Engineer: The surface this nanobody is meant to cover lies on the FKBP-type PPIase domain of trigger factor from Anaplasma phagocytophilum.

The target sequence is: GDRVTISYRSAFKGKALRGGSAQGFTFVLGKGQLLEQFERQIVGMKKGESKEFKLEFPLDYMAKHFAGKEVDMHVTVERLSVKDEI

The starting nanobody is: QVQLVESGGGLVRPGGSLRLSCAASGSDLEIDSMGWYRQAPGKQRELVARIAEDGTAKYADSVKGRFTISRDNAKNAVYLQMNSLKPEDTAVYYCNARLISMFGIGYWGQGTQVTVSS

Predicted structure:
């Protein structure tokens, strides 16, 4: 999958969450690195595009501060890259 | 940027004990959880023990009752007390620290060898 660099922020019941924002966060789509429902929201976004959506974390999510919460997300795609040559 | 410094590995006879230590360094670290993983030759890396910020610990079945994980949140350090060591505990032990982050960004140490042999 493509390499994507994003910035994001989040809120739970109107308040910022500890560890709930980042700038320049890079991951590869389709590698199972993140929640499937989050990756699904990023698919099809263009460089410079922002999107707001709700994200629900599973009760057994590894990051305990987020487990079982439904958060309001704001995500901006900073960069899209084709994966380095084979 | 986070760096993990491991210590405490070595050679020990069956039935012996070792204590592993790992400290995370960096400015304004917010560590969610820390843990120990191990990899024996020809095997996949496996969880040994992991401890959350609140002290909740999780252990692999193979080490329950013999190993104890603890952490010092002020020092961003994690410790593994390994008692009643067996030859099958022989492996490279890796420290892992996961930051308080929505997507679980984690860091690994370089590993420390533990060898349990007669």
């Amino acid at each position: 999958g493509d390499r994507v660099t994003i910035s994001y922020r989040s809120a739970f019941k109107g308040k910022a969450l500890r560890g709930g924002s980042a700038q320049g966060f890079t991951f590869v789509l389709g590698k199972g690195q993140l929640l499937e429902q989050f990756e699904r929201q990023i698919v099809g976004m263009k460089k410079g595009e922002s999107k707001e959506f709700k994200l629900e974390f599973p009760l057994d999510y590894m990051a305990k501060h987020f487990a079982g919460k439904e958060v309001d997300m704001h995500v901006t795609v900073e960069r899209l890259s084709v994966k380095d040559e084979i | 940027q986070v760096q993990l410094v491991e210590s405490g590995g070595g050679l020990v006879r069956p039935g012996g004990s070792l204590r592993l230590s790992c400290a995370a360094s960096g400015s304004d670290l917010e560590i969610d959880s820390m843990g120990w993983y191990r990899q024996a030759p020809g095997k996949q890396r496996e969880l040994v023990a992991r401890i959350a910020e609140d002290g909740t610990a999780k252990y692999a079945d193979s080490v329950k009752g013999r190993f104890t994980i603890s952490r010092d949140n002020a020092k961003n350090a994690v410790y593994l007390q390994m008692n009643s060591l067996k030859p099958e505990d022989t492996a490279v032990y890796y420290c892992n620290a996961r930051l308080i982050s929505m997507f679980g960004i984690g860091y690994w140490g370089q590993g420390t060898q533990v060898t349990v042999s007669s």

What should I know about it?

Analyst: The domain offers strands, loops and short helical stretches, and the starting nanobody has no reliable placement on them. Every structure and verdict here comes from computation, with no affinity measured. Numbering runs sequentially along each chain, without an antibody scheme. Changes are always in the binder, and each variant is compared with the working design, the best so far.

Engineer: Take T56W in CDR2 with I100M and G104Q in CDR3, none of which has a known partner. Do they leave binding intact?

Analyst: No, they are predicted to impair it. There is still no dependable pose, so contacts cannot say why.

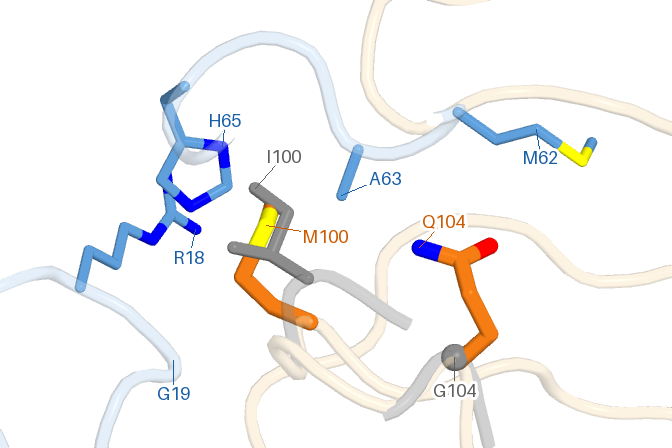
I100M and G104Q near target R18, M62 and H65, with old side chains gray, new ones orange and target residues blue. Throughout, dashed lines are the polar contacts of just the one model drawn; the text goes by what most predictions agree on, which may be fewer bonds.

Engineer: Tell me whether M102P with F103Q, also in the unplaced CDR3, gains or loses affinity.

Analyst: It gains predicted affinity and becomes the working design. A pose emerges, with P102 against target L17, G20, F66 and V71. Q103 rests on target Y8 and F38 and hydrogen-bonds to Y8 and the G19 and L35 backbones. A nonpolar contact beside directional bonds plausibly fixes the loop in place.

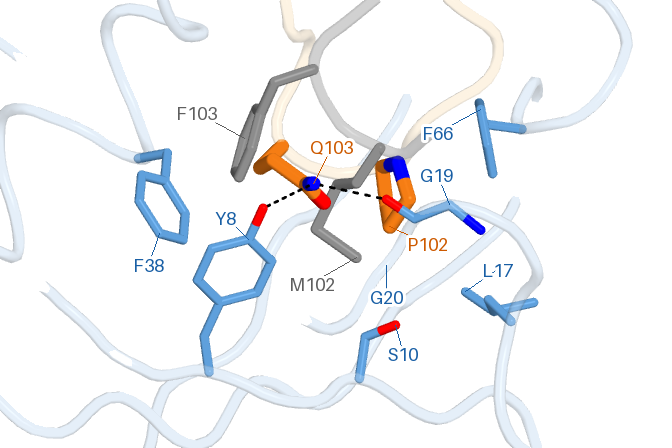
M102P and F103Q among target Y8, L17, G20, F38 and F66.

Engineer: S101 grazes target R18, G19 and F66, while G104 brushes Q33, L34 and L35. With S101T and G104Q, would this be a poorer binder?

Analyst: Yes, a much poorer one in the prediction, with no trustworthy pose. This loop arrangement may lack room for larger side chains.

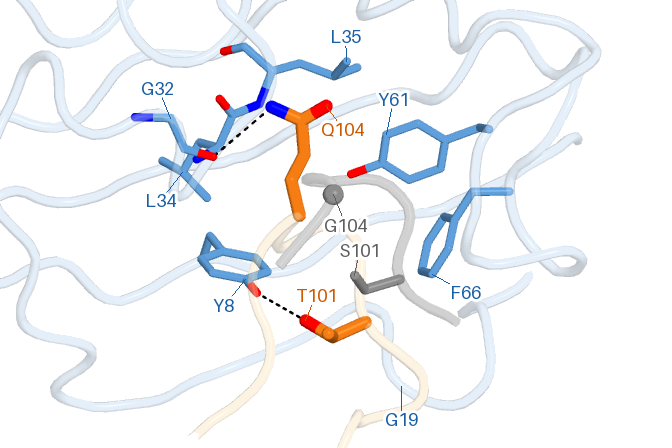
S101T and G104Q near target G19, L34, L35 and F66.

Engineer: P102 sits against target L17, G20, F66 and V71, and I105 against L34. Would P102I with I105K be a stronger or weaker candidate?

Analyst: Far weaker, it seems, as the modelled pose becomes uncertain. Lysine may be unwelcome beside a leucine, though the two changes cannot be separated.

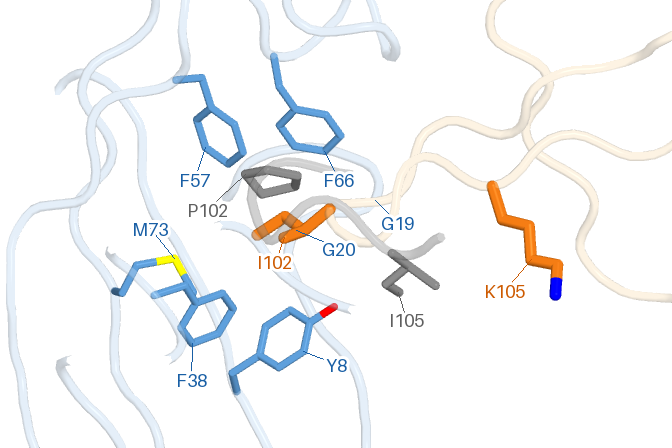
P102I and I105K with target Y8, F38, F57 and F66.

Engineer: I100 leans on target H65 and F66, P102 has those same four partners, and G104 skims Q33 to L35. Does combining I100M, P102I and G104Q preserve binding?

Analyst: Yes, and it improves predicted binding, so all three carry forward. The pose shifts. I102 nestles among target Y8, G20, F38, F57, F66 and M73, while M100 meets R18 and H65. Q104 hydrogen-bonds to target Y61 and the backbone from G32 to L34. Binder D32 gains bonds to the target's K64 and H65 backbone, although Q103 loses its backbone bonds. Isoleucine probably suits this aromatic pocket, but each change has appeared in a losing variant, so context matters.

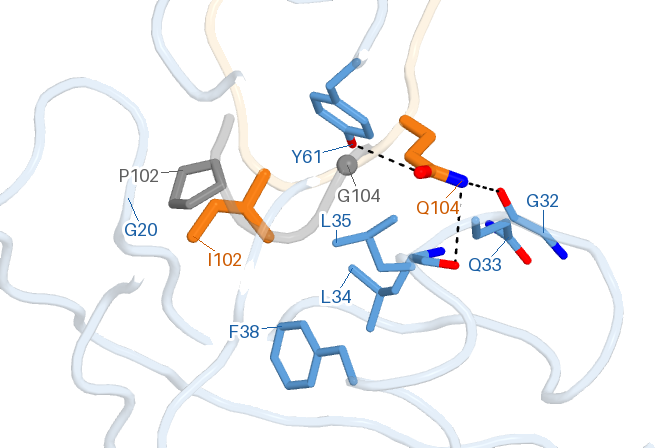
P102I and G104Q with target G20, Q33, L34, F38 and Y61.

Engineer: E53 in CDR2 forms a salt bridge with target R18, M100 touches R18 and H65, and I102 occupies the pocket. Do E53D, M100Q and I102Q gain or lose affinity?

Analyst: They lose predicted affinity. In a shifted pose, D53 has no lasting partner, Q100 only grazes target R18 and G19, and Q102 lies on A22 outside the pocket. Binder E30 also loses its salt bridge to R18. A polar amide is probably costly to bury among aromatic rings.

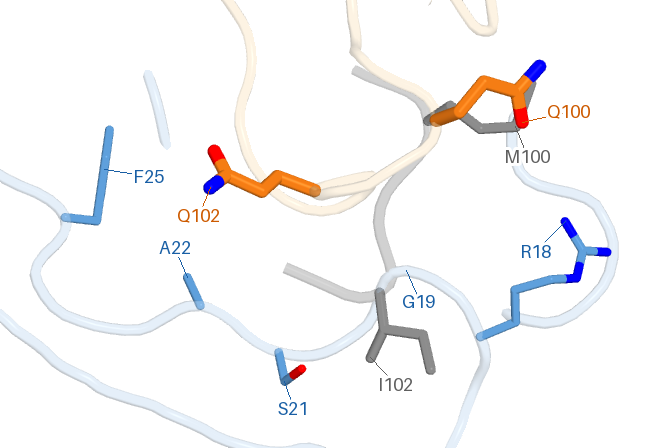
I102Q and M100Q near target R18, G19 and A22, with the old binder laid onto the new pose.

Engineer: Q103 hydrogen-bonds to target Y8 and touches F25, and Q104 bonds to Y61 and the G32 to L34 backbone. Suppose Q103H and Q104G were present. Would binding be poorer?

Analyst: Yes, predicted binding is far poorer, and no clear placement survives. Glycine has no side chain for hydrogen bonding, and histidine may not reproduce glutamine's reach.

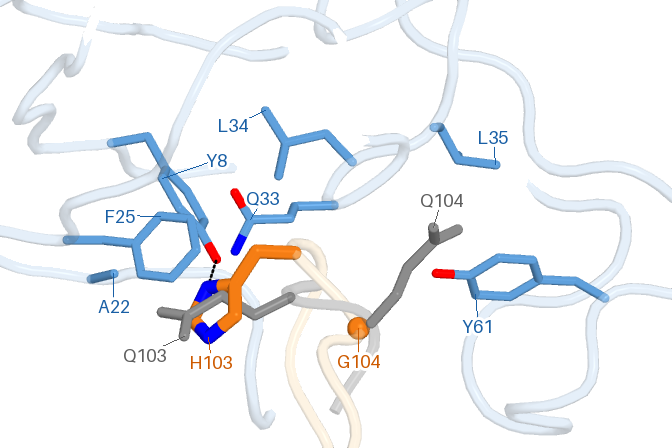
Q103H and Q104G near target Y8, F25, Q33 and Y61.

Engineer: S101 lightly touches target Y8, G19 and F66, and G106 has no regular partner. Do S101T and G106E make a stronger or weaker candidate?

Analyst: A stronger one by prediction, and both join the working design. T101 stays a light contact, E106 lies against target M62, and the I102 backbone gains a bond to target Y61. Some contacts from binder R50, T56 and R98 disappear. Glutamate's methylene groups may cover the methionine usefully, but neither change is isolated.

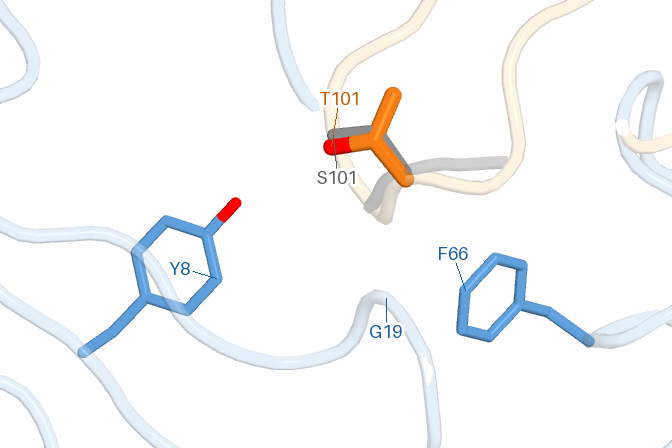
S101T beside target Y8, G19 and F66.

Engineer: E53 pairs with target R18, I105 brushes M62, and E106 rests on it. Is binding intact after E53Q, I105V and E106A?

Analyst: No, it is severely impaired in the model, which finds no firm pose. Removing a salt bridge and trimming the cover over M62 could both contribute.

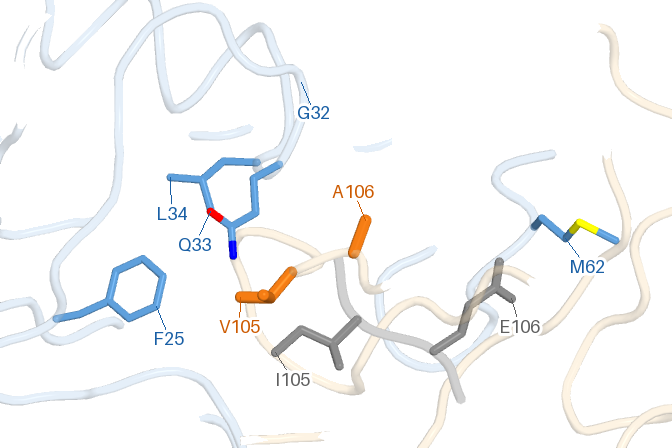
I105V and E106A near target F25, L34 and M62.

Engineer: A52 grazes target K64, T56 hydrogen-bonds to it, and R98 in CDR3 lies on M62. Does affinity rise or fall with A52G, T56W and R98I?

Analyst: Predicted affinity rises, and all three are kept. G52 has no lasting contact, W56 lies against target K64, and I98 covers M62 and A63. An indole suits lysine's long chain and isoleucine suits nonpolar neighbors, which may outweigh a few contacts lost elsewhere.

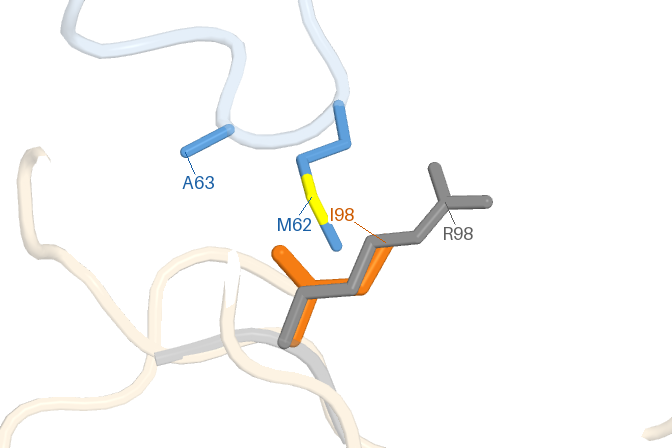
R98I beside target M62 and A63.

Engineer: M100 contacts target R18, H65 and F66, while T101 skims Y8, G19, Y61, A63 and F66. Would M100Y and T101Y make a poorer binder?

Analyst: Yes, the prediction is much poorer, without a credible pose. Two large rings may crowd the loop just ahead of I102.

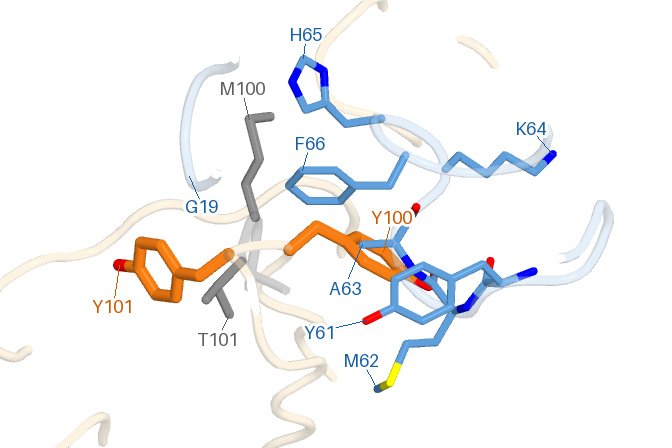
M100Y and T101Y near target Y61, H65 and F66, with the variant laid onto the earlier design's pose.

Engineer: E53 still pairs with target R18, M100 spans R18, H65 and F66, and I102 fills the pocket. Is E53Q with M100N and I102Y stronger or weaker?

Analyst: Much weaker, according to the model. Q53 hydrogen-bonds to target R18 without the charge pairing, and N100 bonds to the G19 backbone. Y102 touches many pocket residues and bonds to target S10, but the pose shifts and binder D32 loses its backbone bonds. Tyrosine may be too large to fit without displacing the rest.

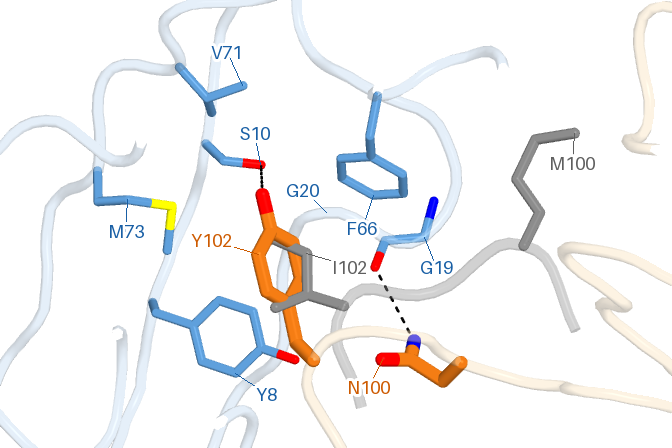
I102Y and M100N with target Y8, S10, G19, F66 and M73.

Engineer: I98 covers target M62 and A63, and Q103 engages Y8 and F25. Do I98G and Q103N leave binding intact?

Analyst: No, predicted binding drops sharply and the placement is unresolved. Glycine gives up the nonpolar contact, and the shorter asparagine may not reach target Y8.

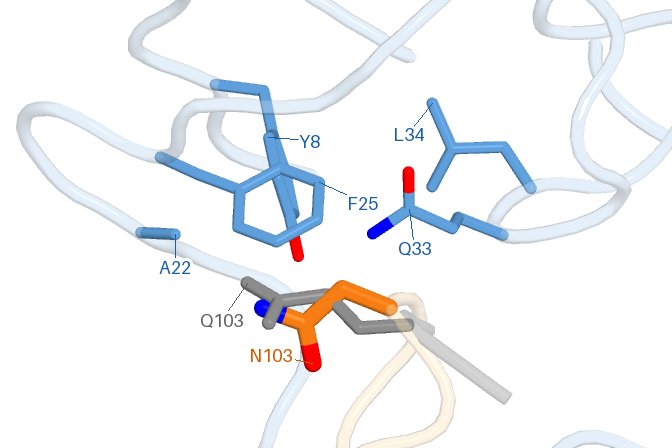
Q103N near target Y8, F25 and L34.

Engineer: T101 makes only glancing contacts, including target Y61 and F66, and I105 just reaches M62. Tell me whether T101Y with I105W gains or loses affinity.

Analyst: It loses a great deal of predicted affinity. Y101 still only skims the target, and W105 finds no steady partner. I102 loses its bond to target G19, and Q104 its bonds to G32 and L34, suggesting that the bulk distorts the loop.

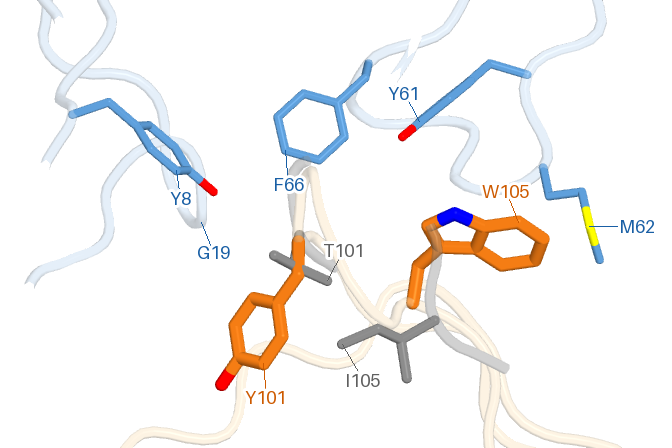
T101Y and I105W near target G19, Y61, M62 and F66.

Engineer: M100 lies on target R18, H65 and F66, T101 touches lightly nearby, and Q103 bonds to Y8. Suppose M100I, T101S and Q103F restored the starting residues. Would binding be poorer?

Analyst: Yes, it is expected to be poorer. I100 keeps the same partners, S101 bonds through its backbone to target Y61, and F103 spreads over Y8, F25, F27, Q33 and L34. That packing may not repay the lost bonds from Q103 to Y8 and from I102 to G19.

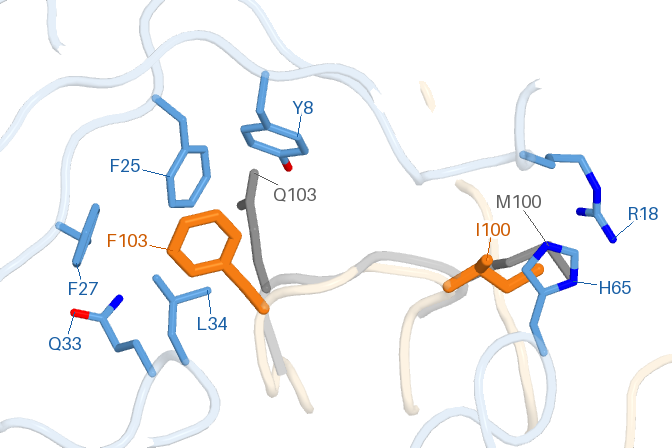
Q103F and M100I with target Y8, R18, F25, F27 and H65.

Engineer: L99 grazes target A63, M100 has its usual R18, H65 and F66, and I105 brushes M62. Would L99G, M100F and I105R be stronger or weaker?

Analyst: Weaker, the model suggests. F100 keeps those partners and adds target G19, while G99 and R105 stay marginal. E106 comes off target M62, but the contacts do not clearly explain the decline.

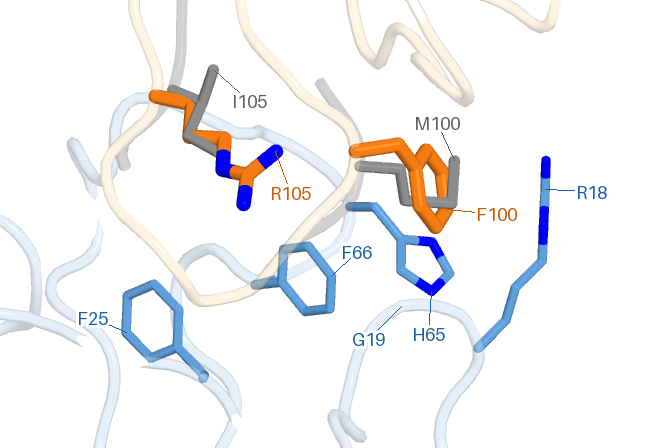
M100F and I105R near target R18, F25, H65 and F66.

Engineer: D32 in CDR1 touches target A63 and bonds to the K64 and H65 backbone, while Q103 engages Y8 and F25. Does binding survive D32W and Q103S?

Analyst: It is predicted to suffer badly, with no settled pose. Aspartate can accept hydrogen bonds from backbone amides at the start of a helix, which tryptophan cannot, and serine may fall short of target Y8.

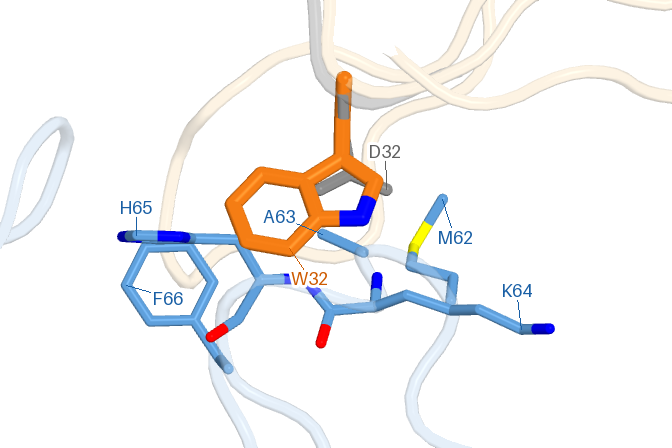
D32W near target A63, K64 and H65, with the variant laid onto the earlier design's pose.

Engineer: I98 covers target M62 and A63, T101 skims Y61 and its neighbors, and I102 sits in the pocket. Do I98V, T101V and I102V gain or lose affinity?

Analyst: They lose heavily in predicted affinity. V98 keeps its partners and V101 remains marginal, but V102 no longer reaches target M73 or bonds to G19. Q104 also loses its bond to target L34. Valine may underfill the pocket, though it cannot take the blame alone.

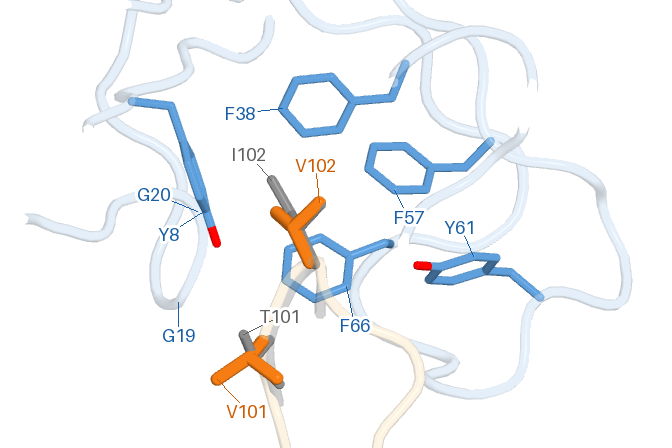
I102V and T101V with target Y8, G19, F38, F57 and F66.

Engineer: D32 holds the target's K64 and H65 backbone, and I105 brushes M62. With D32L and I105H, would the binder be poorer?

Analyst: Yes, far poorer in the model, which cannot place it reliably. Leucine is near aspartate in size but cannot form its side-chain bonds, a likely cost alongside any effect of H105.

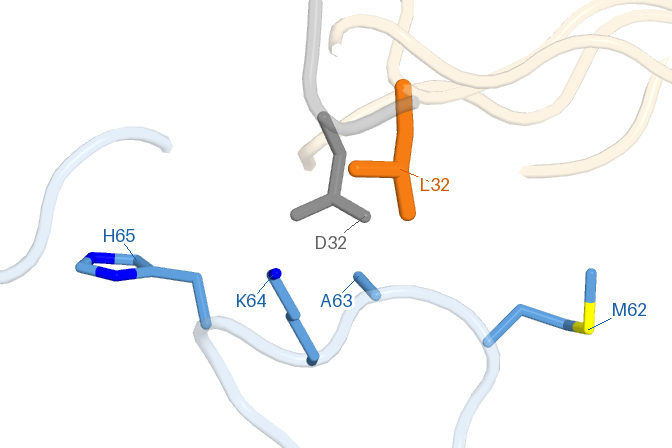
D32L near target A63, K64 and H65.

Engineer: Which design is best overall?

Analyst: The one carrying A52G, T56W, R98I, I100M, S101T, M102I, F103Q, G104Q and G106E. Its predicted binding is far better than the start's, with a confidently modelled interface.

Its sequence is: QVQLVESGGGLVRPGGSLRLSCAASGSDLEIDSMGWYRQAPGKQRELVARIGEDGWAKYADSVKGRFTISRDNAKNAVYLQMNSLKPEDTAVYYCNAILMTIQQIEYWGQGTQVTVSS

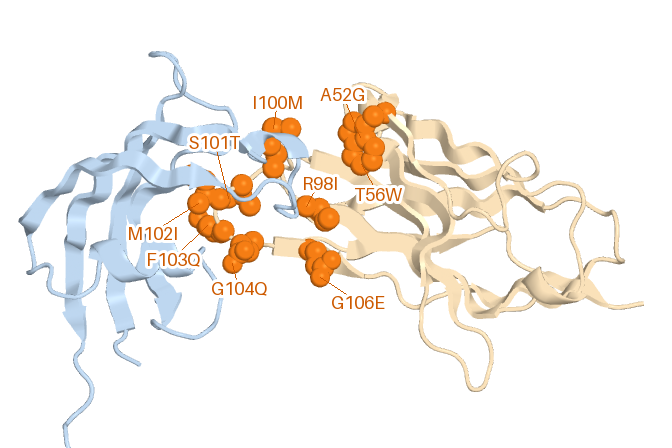
The final complex, with the target pale blue, the binder pale orange and side chains that differ from the start as orange spheres.

Engineer: What does this target want from a binder?

Analyst: Every variant combines changes, so single-position preferences are inferences. The predictions favor a medium-sized hydrophobic anchor, I102, in the pocket lined by target Y8, F38, F57, F66 and M73. Beside it they favor long polar side chains, with Q103 bonding to target Y8 and Q104 to the G32 and L34 backbone.

Around the rim, they favor acids: binder D32 at the target's K64 and H65 backbone, and E30 and E53 at R18. Packing completes the interface, with binder W56 on target K64, I98 and E106 on M62, and M100 across R18, H65 and F66.

They disfavor polar, smaller or much larger replacements for I102, removing the acids at 32 and 53, shortening the glutamines, and bulky rings at 101 or 105, where added size may disturb the loop's hydrogen bonds.